# Nanobody binder to a *Streptomyces* RICIN domain-containing protein

## The target and its site

The target was a RICIN domain-containing protein from *Streptomyces*; domains of this family often bind sugars. The binder was a nanobody of 115 residues, and numbering ran sequentially along each chain. Every structure and every binding effect described here came from computation; none was measured in the laboratory.

Target sequence: MTRIARTAGVAAAIPVLLLATTGSAHADGFDISWTQRATDHCLMWNETSSNHYSVQNDYWCWNNETQGTRWDDVQGGLEDQTGKYYAEKVHNTNVCLTAFWADPDATTGPVYLENCSSPVNYYEQWEEKWVGNGFHLVNRETGWCLDGNGSGSMYTAPCDPSNKNNKYQIWY

Starting binder sequence: EVQLVESGGGLVQAGESLRLSCAASGSLDSVEFAGWYRQPPGKQREGVAAIFKSGIELYAESVKGRFAISKANAKNTVYLQMNSLRPEDTAVYYCKVGKDDFGYWGQGTQVTVSS

In silico complex, binder last:
């Protein structure tokens, strides 16, 4: 399968400028949230048992009565690339958002949480591509976009080429 | 928590076969997927084979026709049968299981294929 080369080109070398100061690579963002444009629901984690987490998007980021809305958006442990890819870690943990191969007959691939790998694992790395009203979060290995139905199911799907209209794949 | 322990790695000559086993500490009946990854020397970890809850199997192009994944739920074990091994198959092989939206890795087993 041809890997999608969704490079922003040299002119868009740092597509995450909205998350960082102008003129520099995106700095690590600790204790942040990701809101889905379509639903205003949050990228969320839920501790289901000791050291086990699920990922979902069925509740808002604001009001923070829920513990599971905070992430660390970091380049730490991504030593083979500069400025382009980030891990999304459950806040104050070493638990990473990750993806895996899609079933070839499916339109979605699994998204889940895992202890961050050592050494570096491309499935745990995401490019933050600006698409006009937020970001696609593009998995480094699969080339697919973080997506969710807004009711608790999270997955990746091929990034919509009309991207501004598929707000389920847009995170801010 | 699911713990995964790989076994069956070792040193073999090109053209030989190995069967890797991944024993899980818990039931594999409800897992979303199970699979094998490998990390060749000096390279990133890459997917080798996966079996999904649907029964669909995926393979990296470089191993299609040579490797076969299977899952024996009664034994809580995932297998990777590796035939016609080549020196480029040399790597640490890791078992992976996705259950309840959480990924679990084994510690890895070394496979070395000499020419």

The site combined a polar strand edge (H52, Y53, S54), a second strand (Y112 to N115) and a loop rich in aromatics (F100, W101, with D103 and P110 close by). In the starting model, the binder's CDR3 lay along the strands, while CDR1 and CDR2 covered the loop.

## CDR3 tip and the CDR2 rim

The D101I, F102Y mutant was predicted to bind the target far less avidly than the best design so far, which at this point was the starting design. In CDR3, D101 had touched the target's S54 and paired backbone to backbone with L113, while F102 had covered H52, Y53, L113 and E114. The mutant had no reliable modelled pose, so its new contacts are unknown. Isoleucine gave up a charge beside a polar serine, which may have hurt. Neither swap was kept.

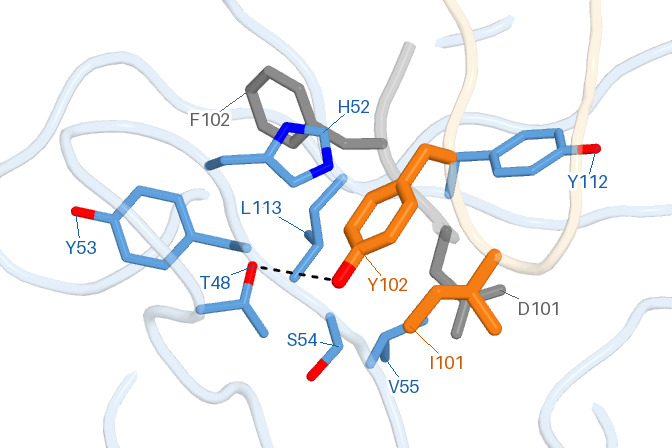
D101I and F102Y near the target's H52, Y53, S54 and L113, with old side chains gray, new ones orange and target residues blue. These views use one predicted model apiece and draw its polar contacts as dashes; the text goes by what most predictions agree on, which may be fewer bonds.

I56Y with G103Y: predicted binding deteriorated greatly versus the best design so far. I56, in CDR2, had rested against the target's P104, and G103, in CDR3, had shared a backbone-to-backbone H-bond with L113. The model could not settle on a placement for the double mutant. A plausible reason is that a bulky side chain in place of glycine crowded the backbone pairing. The starting design stayed in place.

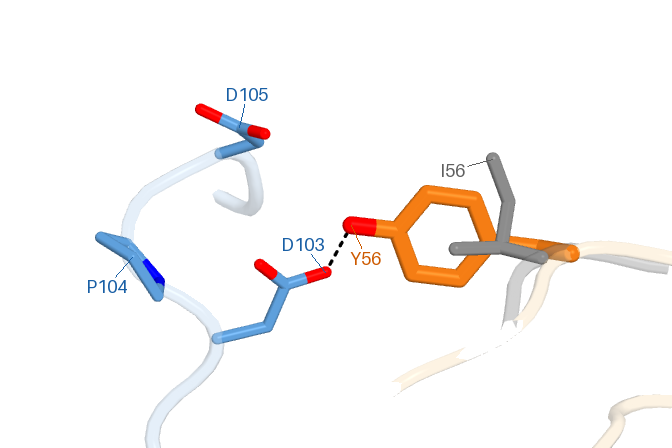
I56Y near the target's D103, P104 and D105.

D100Y and F102L were assessed together, and the binder was predicted to underperform the best design so far by a wide margin. D100 had only grazed the target's Y53, whereas F102 had been a main CDR3 contact on H52, Y53, L113 and E114. Leucine is oily but has no aromatic ring, which may have weakened that patch. With the pose lost, the model could not show which swap mattered more, and both were dropped.

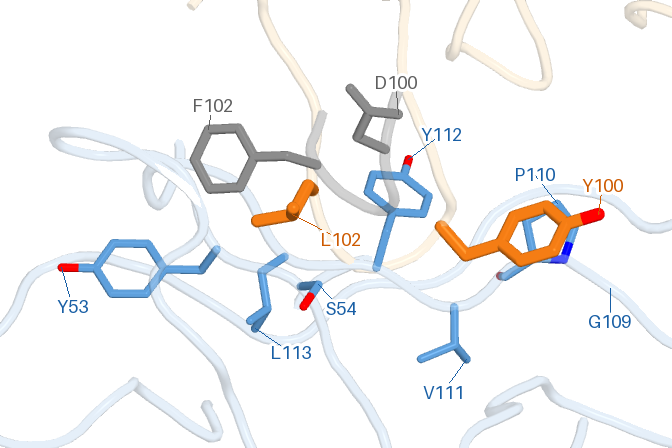
D100Y and F102L, laid onto the earlier design's pose, near the target's Y53, S54, Y112 and L113.

## CDR1, CDR2 and the base of CDR3

Carrying F33L and K96R, the complex with the target was predicted to be far less stable than the best design so far. F33, in CDR1, had packed against the target's F100, P110 and Y112. K96, at the base of CDR3, had formed an H-bond to Y112 and a salt bridge with E114. Arginine keeps the positive charge, so the loss of F33's ring is one possible cause, but no dependable pose remained to test this. Neither swap went forward.

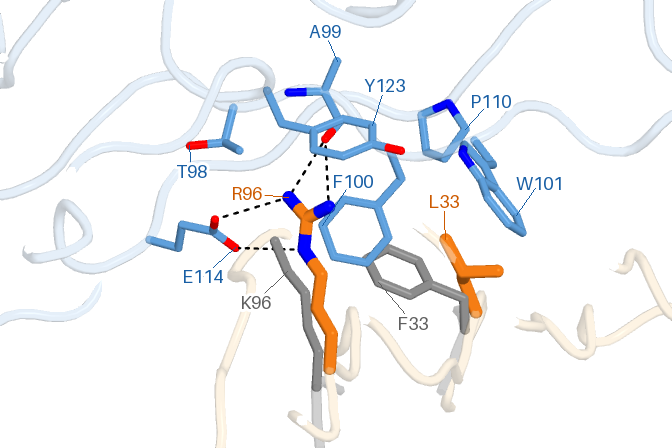
F33L and K96R near the target's F100, P110 and E114.

The F33Y, F52G mutant was expected to bind the target far less avidly than the best design so far. F33 had its contacts with F100, P110 and Y112, and F52, in CDR2, had covered the target's F100, A102, D103 and P110. Glycine has no side chain with which to replace that cover, a likely part of the loss. No trustworthy docked model emerged, and the starting design was retained.

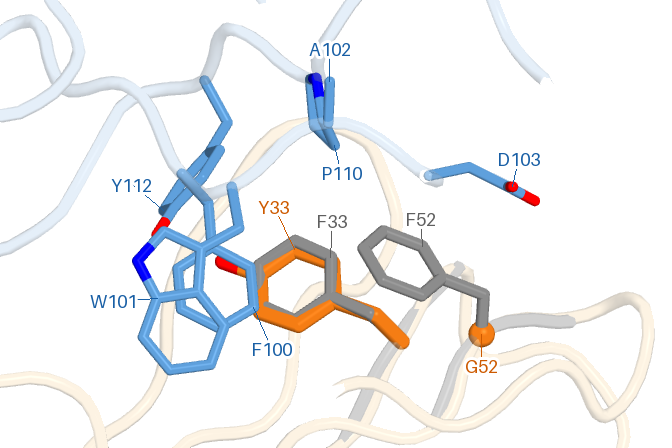
F33Y and F52G, laid onto the earlier design's pose, near the target's F100, D103, P110 and Y112.

G98L with F102W: predicted binding improved greatly over the best design so far. G98, in CDR3, had made no lasting contact; L98 now packed on the target's Y112. W102 kept all of F102's contacts and added V95 and N115. Y37 moved from F100 to W101, and the backbone of G47 gained an H-bond to Y123. The larger oily and aromatic surface probably helped, though the two swaps were never separated. Both were carried forward.

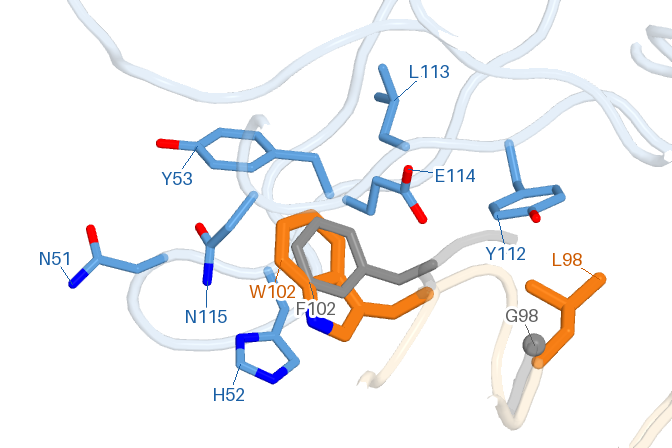
G98L and F102W near the target's H52, Y53, Y112, L113 and N115.

Y59W and K96R were assessed together on this new background, and the binder was predicted to underperform the best design so far by a large margin. Y59, in CDR2, had no steady contact, and W59 merely brushed the target's W101. R96 held the Y112 and E114 contacts and added H-bonds to T98 and to the backbone of A99. Elsewhere, Y104 lost its H-bond to H52. That loss may have counted, but the contacts do not account for so large a drop. Both swaps were discarded.

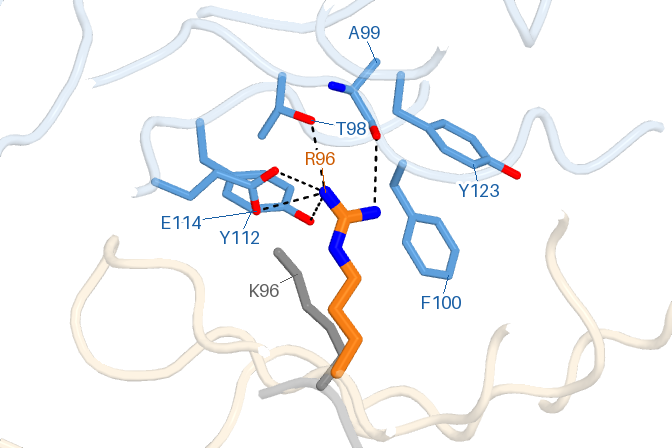
K96R near the target's T98, A99, Y112 and E114.

## CDR3 tip against the strands

Carrying W102S and G103W, the complex with the target was predicted to be far less stable than the best design so far. W102 had spread over the target's H52, Y53, V95, L113, E114 and N115, while G103 supplied the backbone pairing with L113. Serine is small and polar, so it probably could not cover that surface. The binder had no convincing placement in the model, and W102 and G103 both remained.

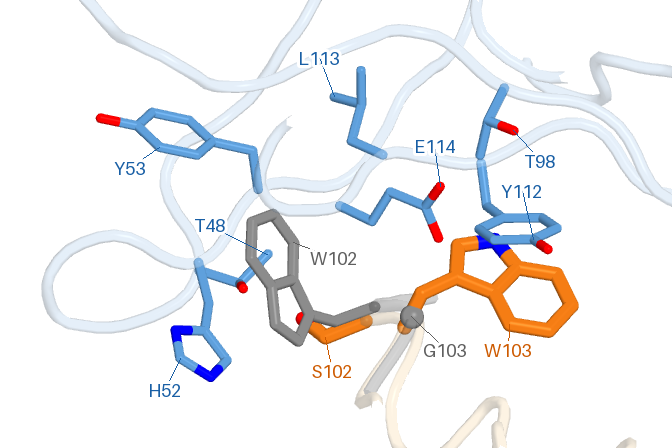
W102S and G103W, laid onto the earlier design's pose, near the target's H52, Y53, L113 and E114.

The Y59L, W102N mutant was predicted to bind the target far less avidly than the best design so far. Y59 had made no steady contact, so attention falls on W102 and its broad CDR3 patch over H52, Y53, V95 and L113 to N115. Asparagine is polar and lacks a ring, a poor match for that role. This remains an inference, because the modelled pose was unreliable and the swaps came as a pair. Neither was adopted.

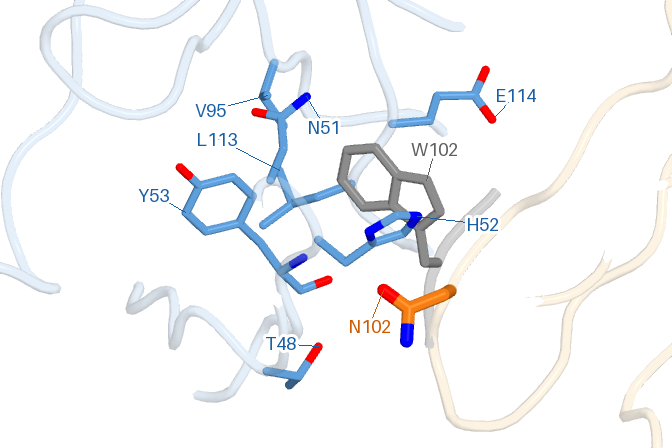
W102N near the target's H52, Y53, V95, L113 and E114.

G103K with Y104H: predicted binding deteriorated greatly versus the best design so far. G103 had provided its backbone H-bond to the target's L113, and the neighbouring Y104 had both packed on H52 and formed an H-bond to it. Lysine put a long, charged chain where there had been none, which may have disturbed the pairing. No firm pose survived, and the best design so far was unchanged.

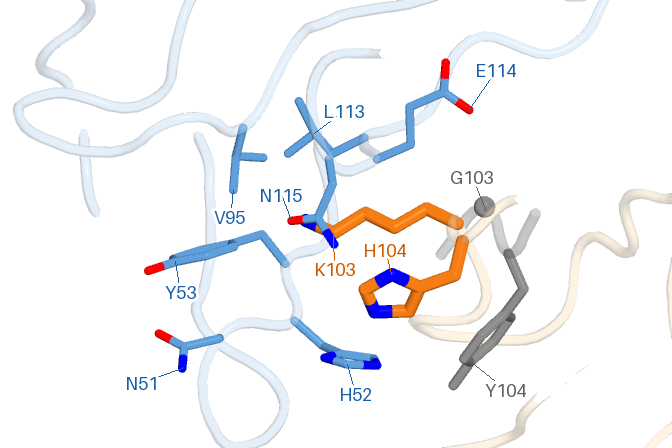
G103K and Y104H, laid onto the earlier design's pose, near the target's H52, L113 and E114.

L98I and Y104H were assessed together, and the binder was predicted to underperform the best design so far by a wide margin. I98 still packed on the target's Y112 and also reached F100. H104, however, hardly met H52, where Y104 had packed and formed an H-bond. F33 also lost Y112, and F52 exchanged F100 for D103. The weakened H52 contact is a reasonable suspect. L98 and Y104 were retained.

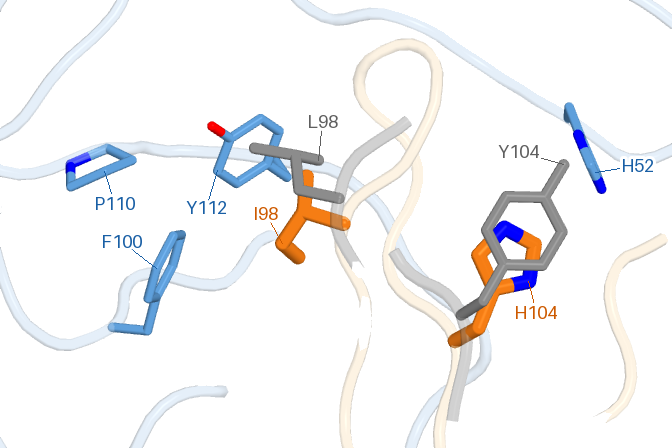
L98I and Y104H near the target's H52, F100, P110 and Y112.

## CDR2 against the aromatic loop

Carrying L58F and Y104D, the complex with the target was predicted to be far less stable than the best design so far. L58, in CDR2, had packed on the target's F100, W101 and D103, and Y104 had held H52 from CDR3. Aspartate removed the aromatic ring from that second contact, a probable cost. The effect of F58 could not be read, since the model gave no credible pose. Both swaps were set aside.

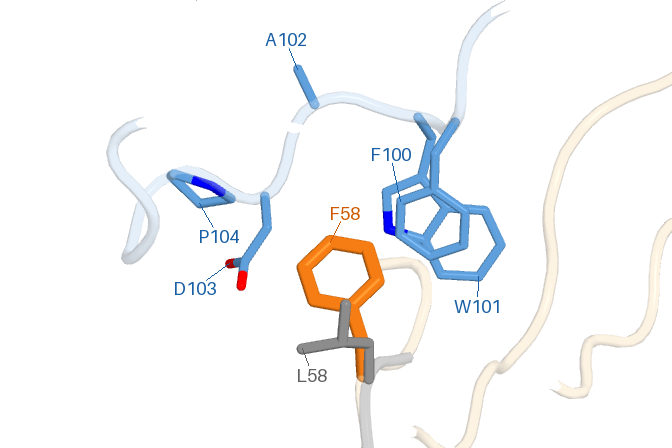
L58F, laid onto the earlier design's pose, near the target's F100, W101 and D103.

The L58P, L98H mutant was expected to bind the target far less avidly than the best design so far. P58 kept W101 but gave up L58's contacts with F100 and D103. H98 still packed on Y112, and Y104 lost its H-bond to H52. The smaller proline side chain probably covered less of the aromatic loop, although L98H may have contributed. The best design so far kept both leucines.

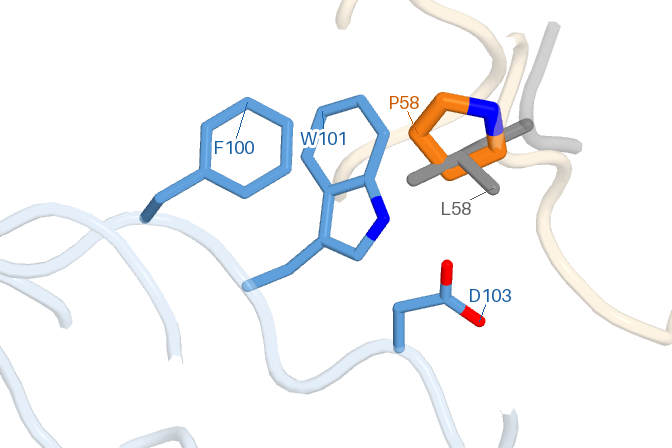
L58P near the target's F100, W101 and D103.

A50V with L98Y: predicted binding deteriorated versus the best design so far, plainly but less drastically than in the other losing mutants. V50, in CDR2, kept A50's contacts with the target's F100 and W101, and Y98 kept L98's contact with Y112. The changes lay elsewhere: Y37 lost W101, and the backbone of G47 lost its H-bond to Y123. Extra bulk may have shifted the framework slightly. Neither swap was kept.

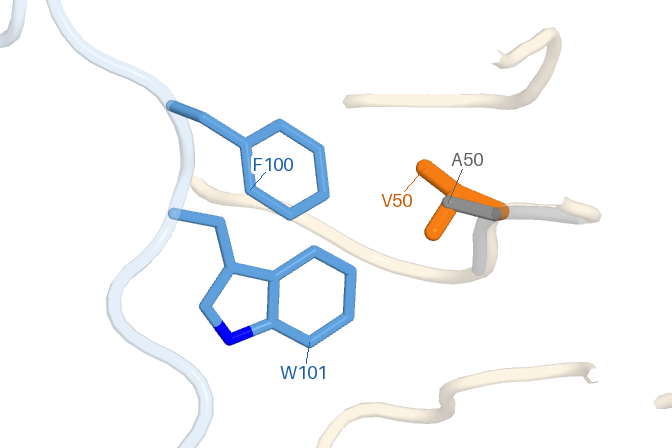
A50V near the target's F100 and W101.

## CDR1 edge and the CDR3 core

E32R and Y59F were assessed together, and the binder was predicted to outperform the best design so far by a plain margin. E32, in CDR1, had made no steady contact, whereas R32 packed on the target's P110. F59 touched the target no more than Y59 had. The new P110 contact is the likelier source of the gain, but the swaps were not tested apart. Both were carried forward.

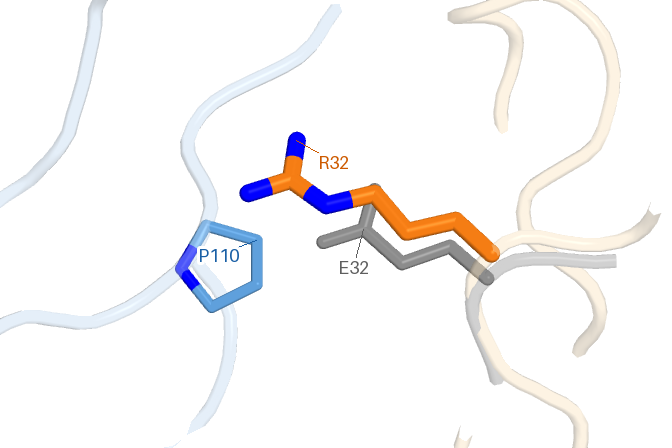
E32R near the target's P110.

Carrying A50W and W102Y, the complex with the target was predicted to be far less stable than the best design so far. W50 kept F100 but lost W101, and Y102 lost V95 and N115 while holding H52, Y53, L113 and E114. R32 gained a salt bridge with D103, which evidently did not compensate. The smaller ring at position 102 offers one explanation, and the crowding of CDR2 by W50 another. Both swaps were rejected.

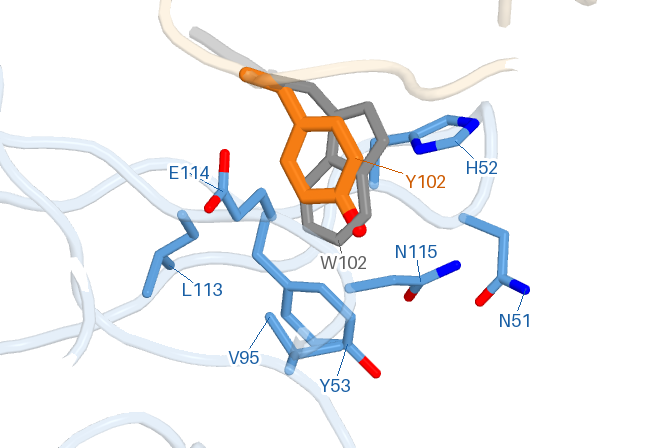
W102Y near the target's H52, Y53, V95, L113 and N115.

The K96Y, W102T mutant was predicted to bind the target far less avidly than the best design so far. K96 had bonded to Y112 and formed a salt bridge with E114, and W102 had covered the strand patch. Tyrosine cannot supply lysine's positive charge, and threonine has no ring, so either swap could have been costly. The model found no secure pose, and neither swap was accepted.

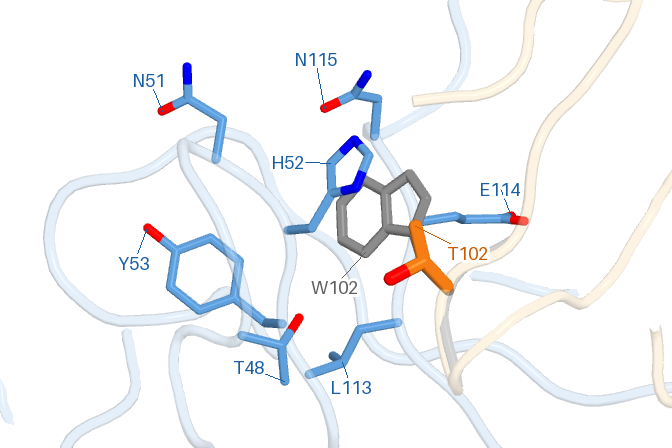
W102T, laid onto the earlier design's pose, near the target's H52, Y53, L113 and E114.

The overall best was therefore the design carrying E32R, Y59F, G98L and F102W, predicted to bind far better than the starting design.

Final binder sequence: EVQLVESGGGLVQAGESLRLSCAASGSLDSVRFAGWYRQPPGKQREGVAAIFKSGIELFAESVKGRFAISKANAKNTVYLQMNSLRPEDTAVYYCKVLKDDWGYWGQGTQVTVSS

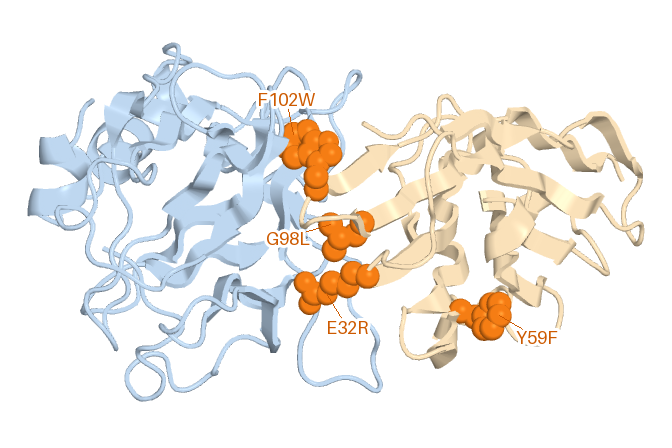
The whole final complex, with the target pale blue, the binder pale orange and the side chains that differ from the start as orange spheres.

## What this target wants from a binder

The predictions favored a large aromatic side chain at position 102, laid over the target's H52, Y53, V95 and L113 to N115. Tryptophan was in the winning pair, and every mutant with tyrosine, leucine, serine, asparagine or threonine there lost. Beside it, they favored keeping G103, whose backbone paired with L113, and Y104, which held H52. Leucine suited position 98, against Y112.

At position 96, lysine served Y112 and E114 best; arginine kept those contacts but lost in both pairs that carried it. Around F100 and W101, the predictions favored leaving F33, F52, A50 and L58 alone, and an arginine at position 32 looked useful beside P110. What to avoid, on this evidence, is small or polar replacements at 102, any side chain at 103, and added bulk at 50. Because every mutant carried two swaps, these lessons describe positions more safely than they assign blame to single changes.